Designing a nanobody against a bacterial DUF721 domain-containing protein

The surface that the nanobody covers on this DUF721 domain-containing protein is mostly helical. It runs from a leucine-rich helix, through a proline-containing loop, along a second helix and onto a strand bearing acidic side chains. All structures and outcomes here are computed, and none has been measured.

Target sequence: MRSLRELLERAAPPGVLEAARVLQAWEKVAGEDGLRADAEYRSGRLVLSASTSADAQELALRSESLRRRVNQHLGAEVVRELRVRSGTAR

Starting nanobody: QVQLVESGGGLAQAGGSLRLSCAASGRDEEYSIGAWFRQPPGKEREFVAAGVRRRINTYYADSVKGRFTISRDNAKNTVYLQMNSLKPEDTAVYYCAAIPDLFSDPLIQEDYWGQGTQVTVSS

Modelled complex:
């Protein structure tokens, strides 16, 4: 029987495995720095949502560094843009 | 280790609804991907729906889009598949499945499957 990962790759809509990998990598980066933000990912864009404007501003100042660290965990330039906003992720 | 247990299957009329549950147990109760597959009689196992851990990212097979909804109750560590507008073609054994860690070597860390729950939709 094919592995679950092979089944998802062949049968699920495009981007399921990529999104899951990006979001898992974000959780590792966030854990290393003690960051709290909801995250969503689509087609090269990672969006972080912070509960306050001050937290969002801090994340935005670090956004390029955070993007590079996420991609470092992924081993490739998967996240091309990291955006930060105030509020819950969609 | 994580154990997945499906429930909520059974007999429904066409046009009806059922809600499947997949309860996960174990110390590492989170997983990177949770998914539902189904195996219709005489056919291979096919994808139904998937959700990414702790996120709103959800994905559906075209045949169920608009009728089925995947959701999660984190307090109960349970994933649901709400199936509305059921058709006889939805008759199948439904399996939940999970990938706990996408960065682990799959030869070392196995992915998890539930035992399956039968859904039968009559005309």

Numbering is sequential along each chain, and residues belong to the binder unless marked as the target's. At the start, framework residues Phe37, Phe47 and Trp113 cover the target's first helix, CDR3 spans both helices, and CDR2 reaches the strand. Each step mutates the best design so far, called the working design, and is compared with it.

1. With Y112W, predicted affinity stays about the same. Tyr112 in CDR3 only grazes target Leu4, and tryptophan finds no lasting contact, so the larger ring appears to add little. The mutation is not kept.

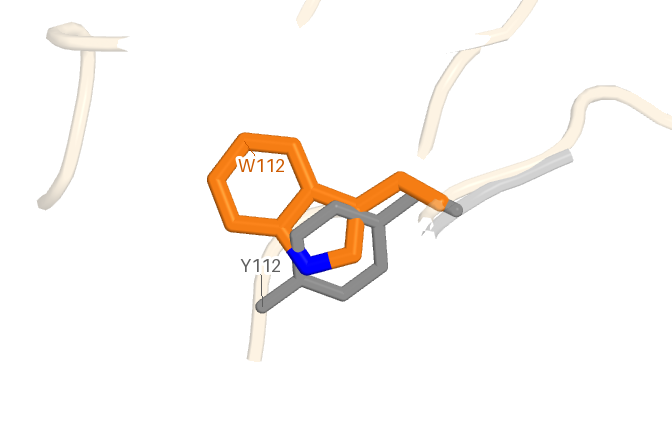
Y112W, with no target residue near enough to draw; close-ups show old side chains in gray, new ones in orange and target residues in blue. Dashes in these pictures mark polar contacts in a single prediction; a bond that most other predictions lack is treated as absent in the text.

2. Variant S32D/I99M has a computed affinity similar to the working design's. Methionine in CDR3 lies against target Leu4 and Arg5 as isoleucine did, while aspartate in CDR1 gives up serine's hydrogen bond to target Gln24. Some polar CDR3 contacts also disappear, without evident cost. Neither mutation is kept.

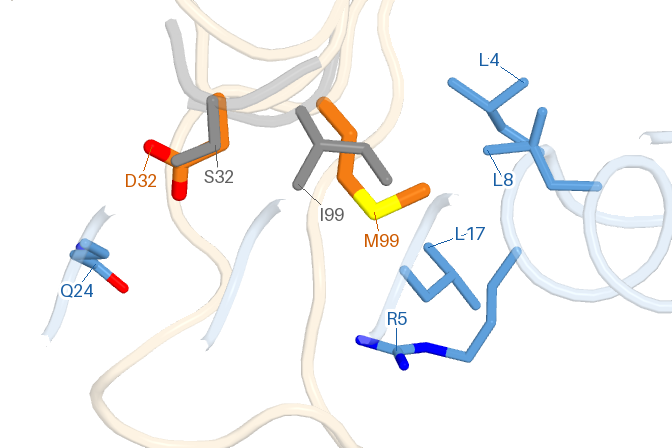
S32D/I99M with target Leu4, Arg5, Leu8, Leu17 and Gln24.

3. R55V/D111W pushes predicted binding downward. Arg55 in CDR2 forms a salt bridge with target Glu27 and a hydrogen bond to the backbone of target Ala39, and valine does neither. In CDR3, tryptophan reaches target Leu8 but forfeits Asp111's salt bridge with target Arg5. The lost charge pairs probably outweigh the added packing, and the variant is dropped.

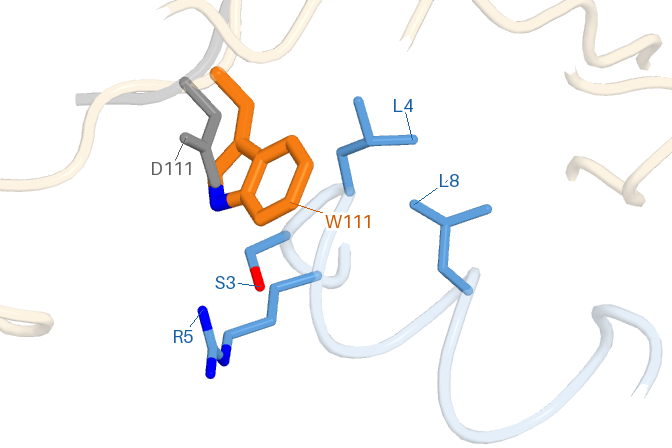
D111W with target Ser3, Leu4, Arg5 and Leu8.

4. With L102V, affinity is expected to increase greatly. Valine preserves this CDR3 position's contacts with target Ala20 and Arg21 and its backbone hydrogen bond to target Gln24. It also rests against that glutamine and gains a backbone hydrogen bond to target Arg5. The shorter, beta-branched side chain may let the loop settle closer. L102V enters the working design.

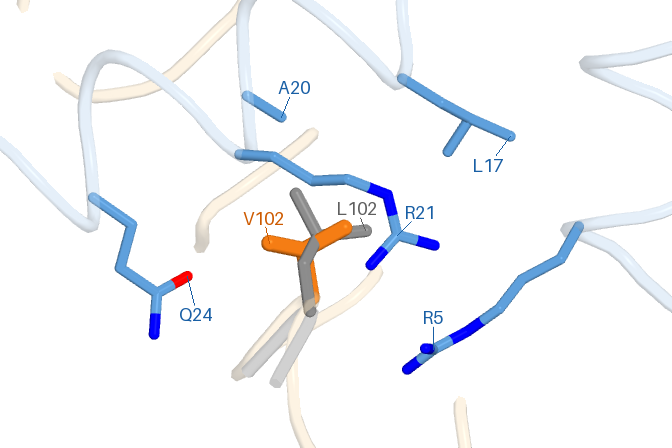
L102V with target Arg5, Ala20, Arg21 and Gln24.

5. For R53S/F103L, modelled affinity is about level with the working design's. Serine in CDR2 still touches target Leu23 but loses the salt bridge to target Glu27. Leucine in CDR3 covers much the same patch as phenylalanine and adds a backbone hydrogen bond to target Gln24. The effects may cancel or may both be small, and the working design stands.

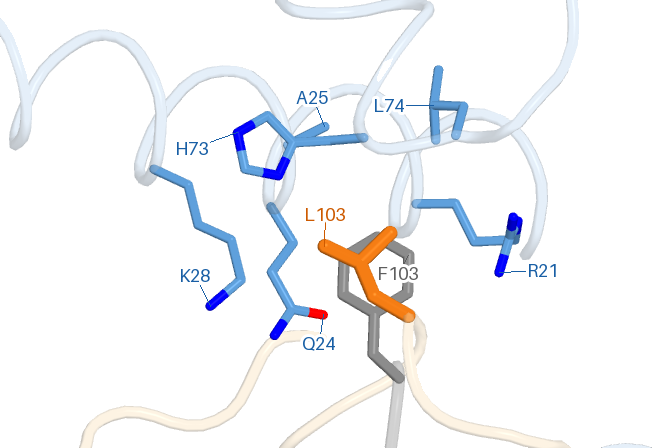
F103L with target Arg21, Gln24, Ala25, Lys28 and Leu74.

6. S104P/P106L lowers predicted binding. In CDR3, Ser104 hydrogen-bonds through its backbone to target Arg5, and Pro106 leans on the same arginine. Their replacements lie near target Lys28 and Arg21 instead, and Asp101 and Val102 also lose their backbone bonds to target Arg5. Relocating a rigid proline plausibly reshapes the loop. The pair is discarded.

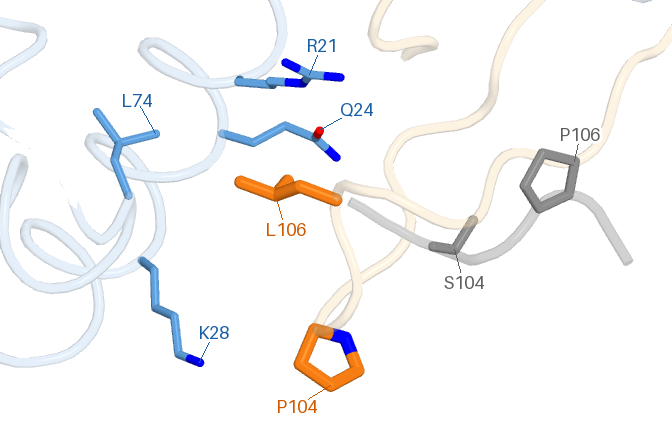
S104P/P106L with target Arg21, Gln24, Lys28 and Leu74, the old binder overlaid on the new pose.

7. With R55I/Y59L, affinity is predicted to fall sharply. Arg55 now pairs with target Asp38, a salt bridge that isoleucine cannot make. Also in CDR2, leucine retains Tyr59's contacts with target Pro13 and Val16 but misses target Gly15. The lost charge is a likely cause, though this step cannot separate the two mutations. Neither is kept.

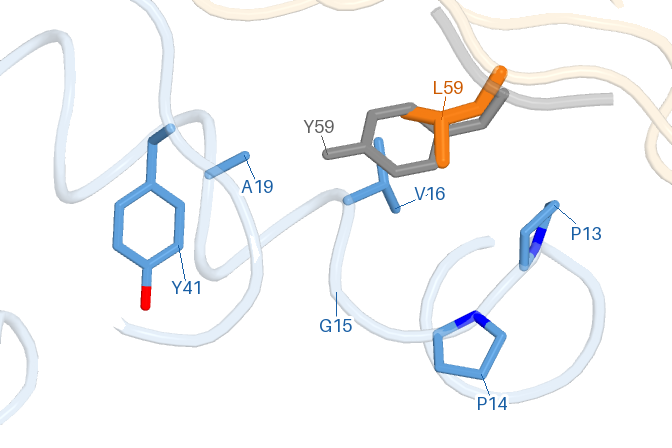
Y59L with target Pro13, Gly15, Val16 and Tyr41.

8. Variant D101G/P106H has a far lower computed affinity. Glycine loses Asp101's hydrogen bonds to target Arg5 and Gln24, and histidine loses Pro106's contact with that arginine. Val102 lets go of its backbone bonds too, suggesting that a more flexible CDR3 no longer holds its place. The working design is unchanged.

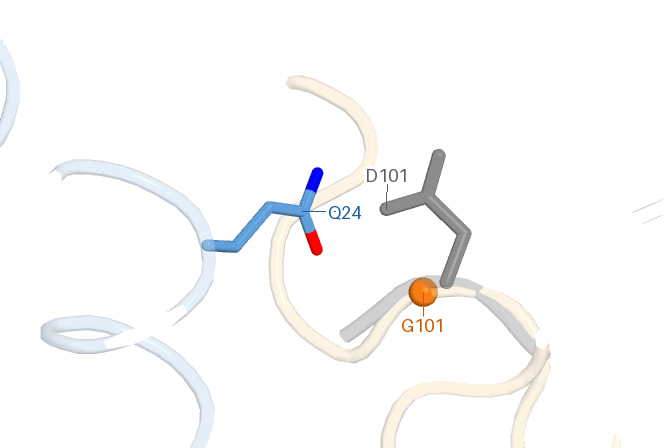
D101G with target Gln24.

9. V52L/I56R moves predicted binding upward. In CDR2, Val52 touches only target Ala20, whereas the longer leucine also reaches target Ala19 and Leu23. Ile56 has no stable partner, but arginine lies against target Glu40, despite the like charge of target Arg85 nearby. Fuller hydrophobic packing and an acidic neighbour for the arginine may both help. Both mutations are carried forward.

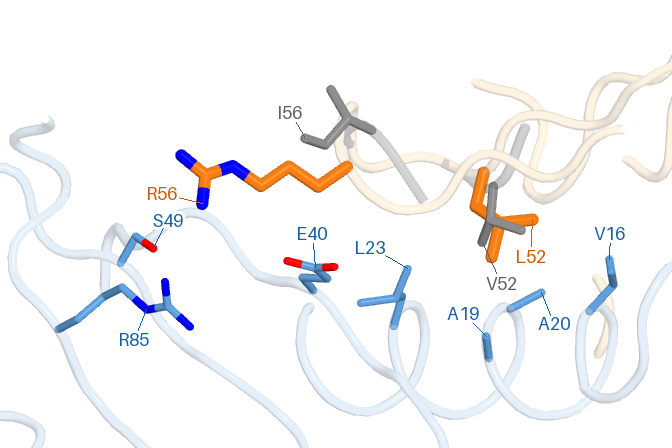
V52L/I56R with target Ala19, Ala20, Leu23, Glu40 and Arg85.

10. With V102R, expected affinity drops steeply. Arginine merely brushes target Gln24, abandoning valine's backbone hydrogen bonds and its packing against target Ala20 and Arg21. A long cation seems poorly suited to a snug site flanked by target arginines. Valine stays.

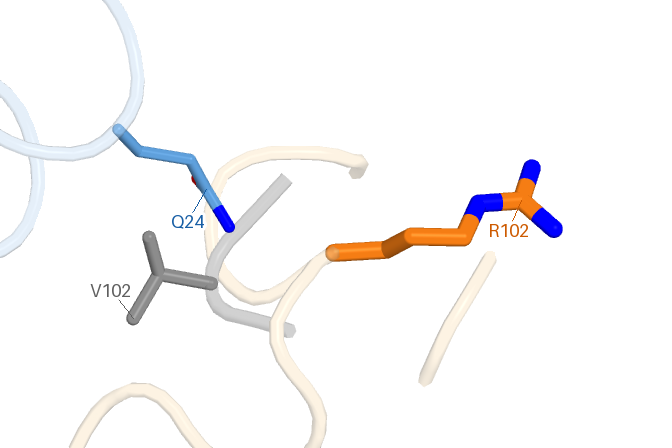
V102R with target Gln24, the old binder overlaid on the new pose.

11. For V102Q/S104Y, modelled affinity is far below the working design's. Neither new CDR3 residue holds a contact, and the backbone bonds from positions 101, 102 and 104 to target Arg5 vanish. This fits a preference for a compact nonpolar residue at 102, although the bulky tyrosine may share responsibility. Both are dropped.

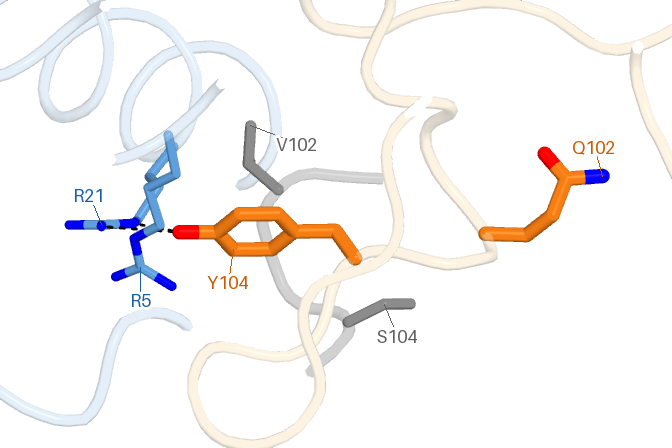
V102Q/S104Y with target Arg5 and Arg21, the old binder overlaid on the new pose.

12. N57L drives predicted binding strongly downward. Asn57 in CDR2 sits against target Leu23 and Glu40 and hydrogen-bonds to the backbone of target Tyr41, while leucine only skims these residues. The two side chains are similar in size, so the amide's bond to the strand is probably what matters. Asparagine stays.

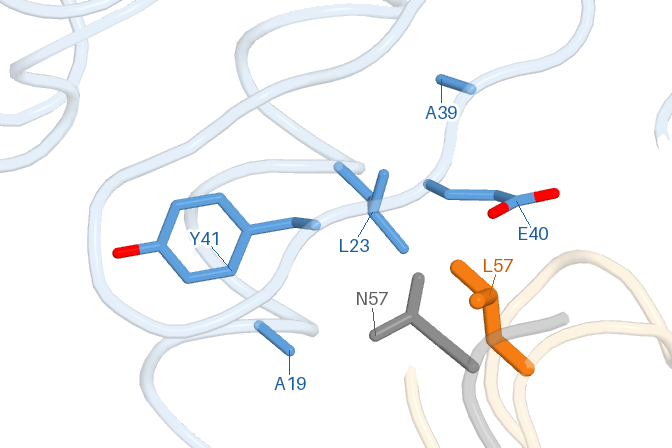
N57L with target Leu23, Ala39, Glu40 and Tyr41.

13. With D111A, affinity is expected to decrease greatly. Alanine still touches target Leu4 but loses both packing and the salt bridge with target Arg5, and Ile99 and Asp101 lose their contacts with that arginine too. Asp111 may help position it for the rest of CDR3. The mutation is rejected.

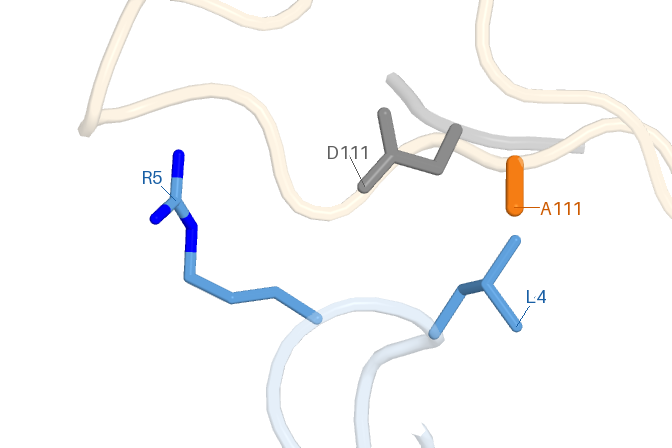
D111A with target Leu4 and Arg5.

14. Variant E30N/D111A has a lower computed affinity than the working design. Asparagine in CDR1 removes a negative charge near target Glu27, while alanine again breaks the salt bridge to target Arg5. The drop is smaller than with D111A alone, perhaps because repulsion is relieved. Neither mutation is kept.

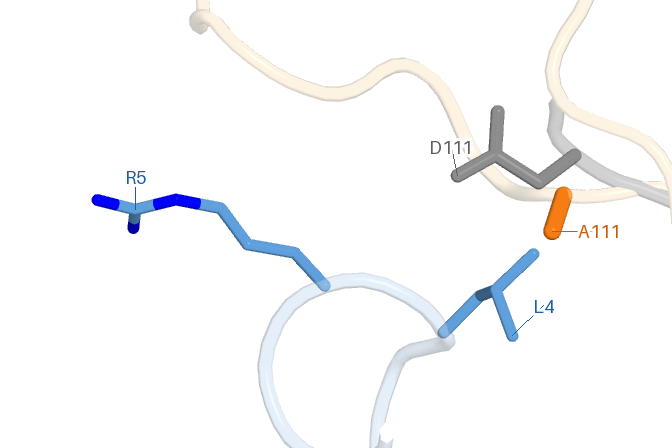
D111A beside target Leu4 and Arg5.

15. R54W/F103Q raises predicted binding. In CDR2, Arg54 touches target Leu23 and Ala39 and pairs with target Glu27. Tryptophan instead lies along target Ala20, Leu23 and Gln24. In CDR3, glutamine keeps Phe103's contact with target Gln24 but leaves target Arg21 and Leu74. A broad ring on the helix face could explain the gain, but neither mutation is tested alone. Both join the working design.

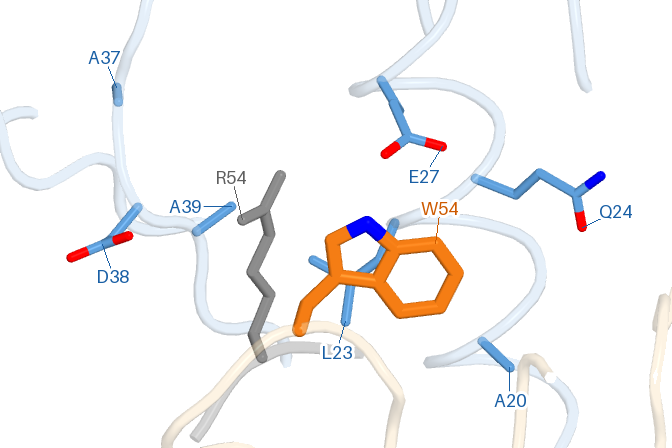
R54W with target Ala20, Leu23, Gln24, Glu27 and Ala39.

16. With E30N/I108D, predicted affinity stays put. Glu30 in CDR1 now has no persistent contact, and asparagine scarcely reaches target Glu27. Position 108 in CDR3 has no steady partner with either side chain. Both sites seem peripheral, although contacts shift elsewhere, and the working design stands.

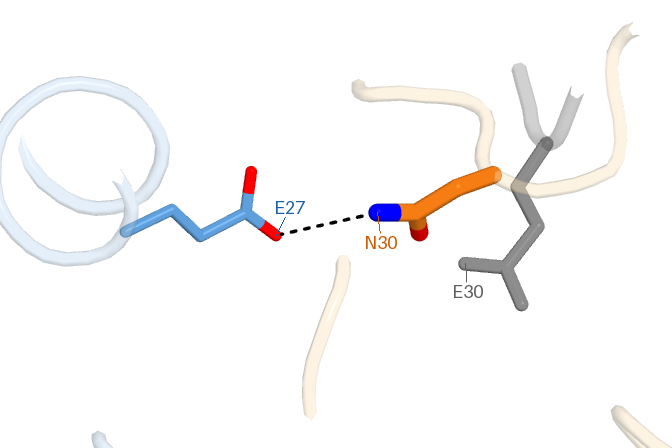
E30N with target Glu27.

17. Variant R55M has a much lower modelled affinity. Methionine is long but uncharged, so the salt bridge to target Asp38 disappears, and neighbouring Trp54 loses its packing on the helix. This single mutation supports the inference from steps 3 and 7 that position 55 benefits from its positive charge. Arginine stays.

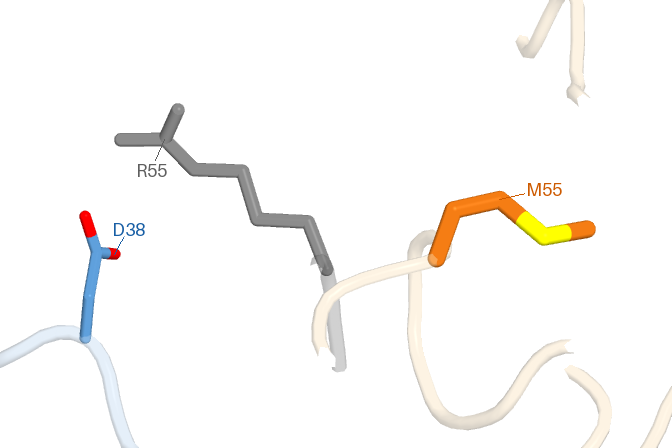
R55M with target Asp38.

The best design overall is the one from step 15. It carries V52L/R54W/I56R/L102V/F103Q, has a confidently modelled interface and is predicted to bind far better than the starting nanobody.

Final sequence: QVQLVESGGGLAQAGGSLRLSCAASGRDEEYSIGAWFRQPPGKEREFVAAGLRWRRNTYYADSVKGRFTISRDNAKNTVYLQMNSLKPEDTAVYYCAAIPDVQSDPLIQEDYWGQGTQVTVSS

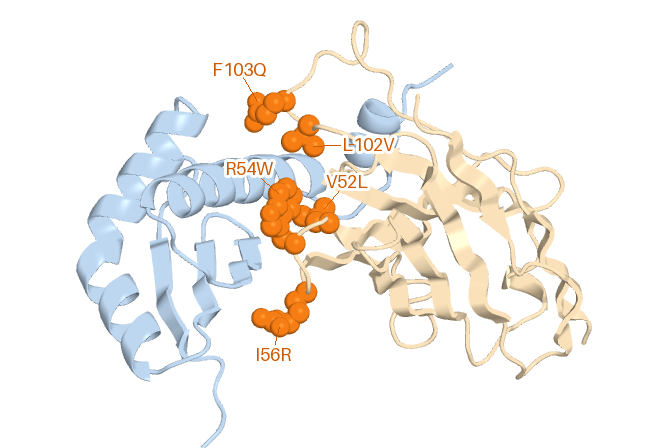
The final complex, with the target in pale blue, the binder in pale orange and side chains that differ from the start as orange spheres.

The predictions favor a binder that pairs hydrophobic cover with well-placed polar anchors. Phe37, Phe47 and Trp113, never varied here, cover target Leu4, Leu7 and Leu8. Beside them, the preferred CDR3 has acidic Asp111 facing target Arg5, Asp101 bonding to target Gln24, and a compact valine at 102. Together with Ser104 and Pro106, these residues appear to hold the loop's backbone against that arginine.

In CDR2, the predictions favor arginine at 55 for target Asp38 and asparagine at 57 for the strand's backbone. They also favor larger hydrophobic residues at 52 and 54 against target Ala20 and its neighbours, and arginine at 56 beside target Glu40, although each of these arrived as part of a pair. Position 103 seems tolerant, and mutations at 108 and 112 offer no evident gain. The changes to avoid are long polar side chains at 102, nonpolar replacements at 55, 57 or 111, and glycine or proline exchanges that may reshape CDR3.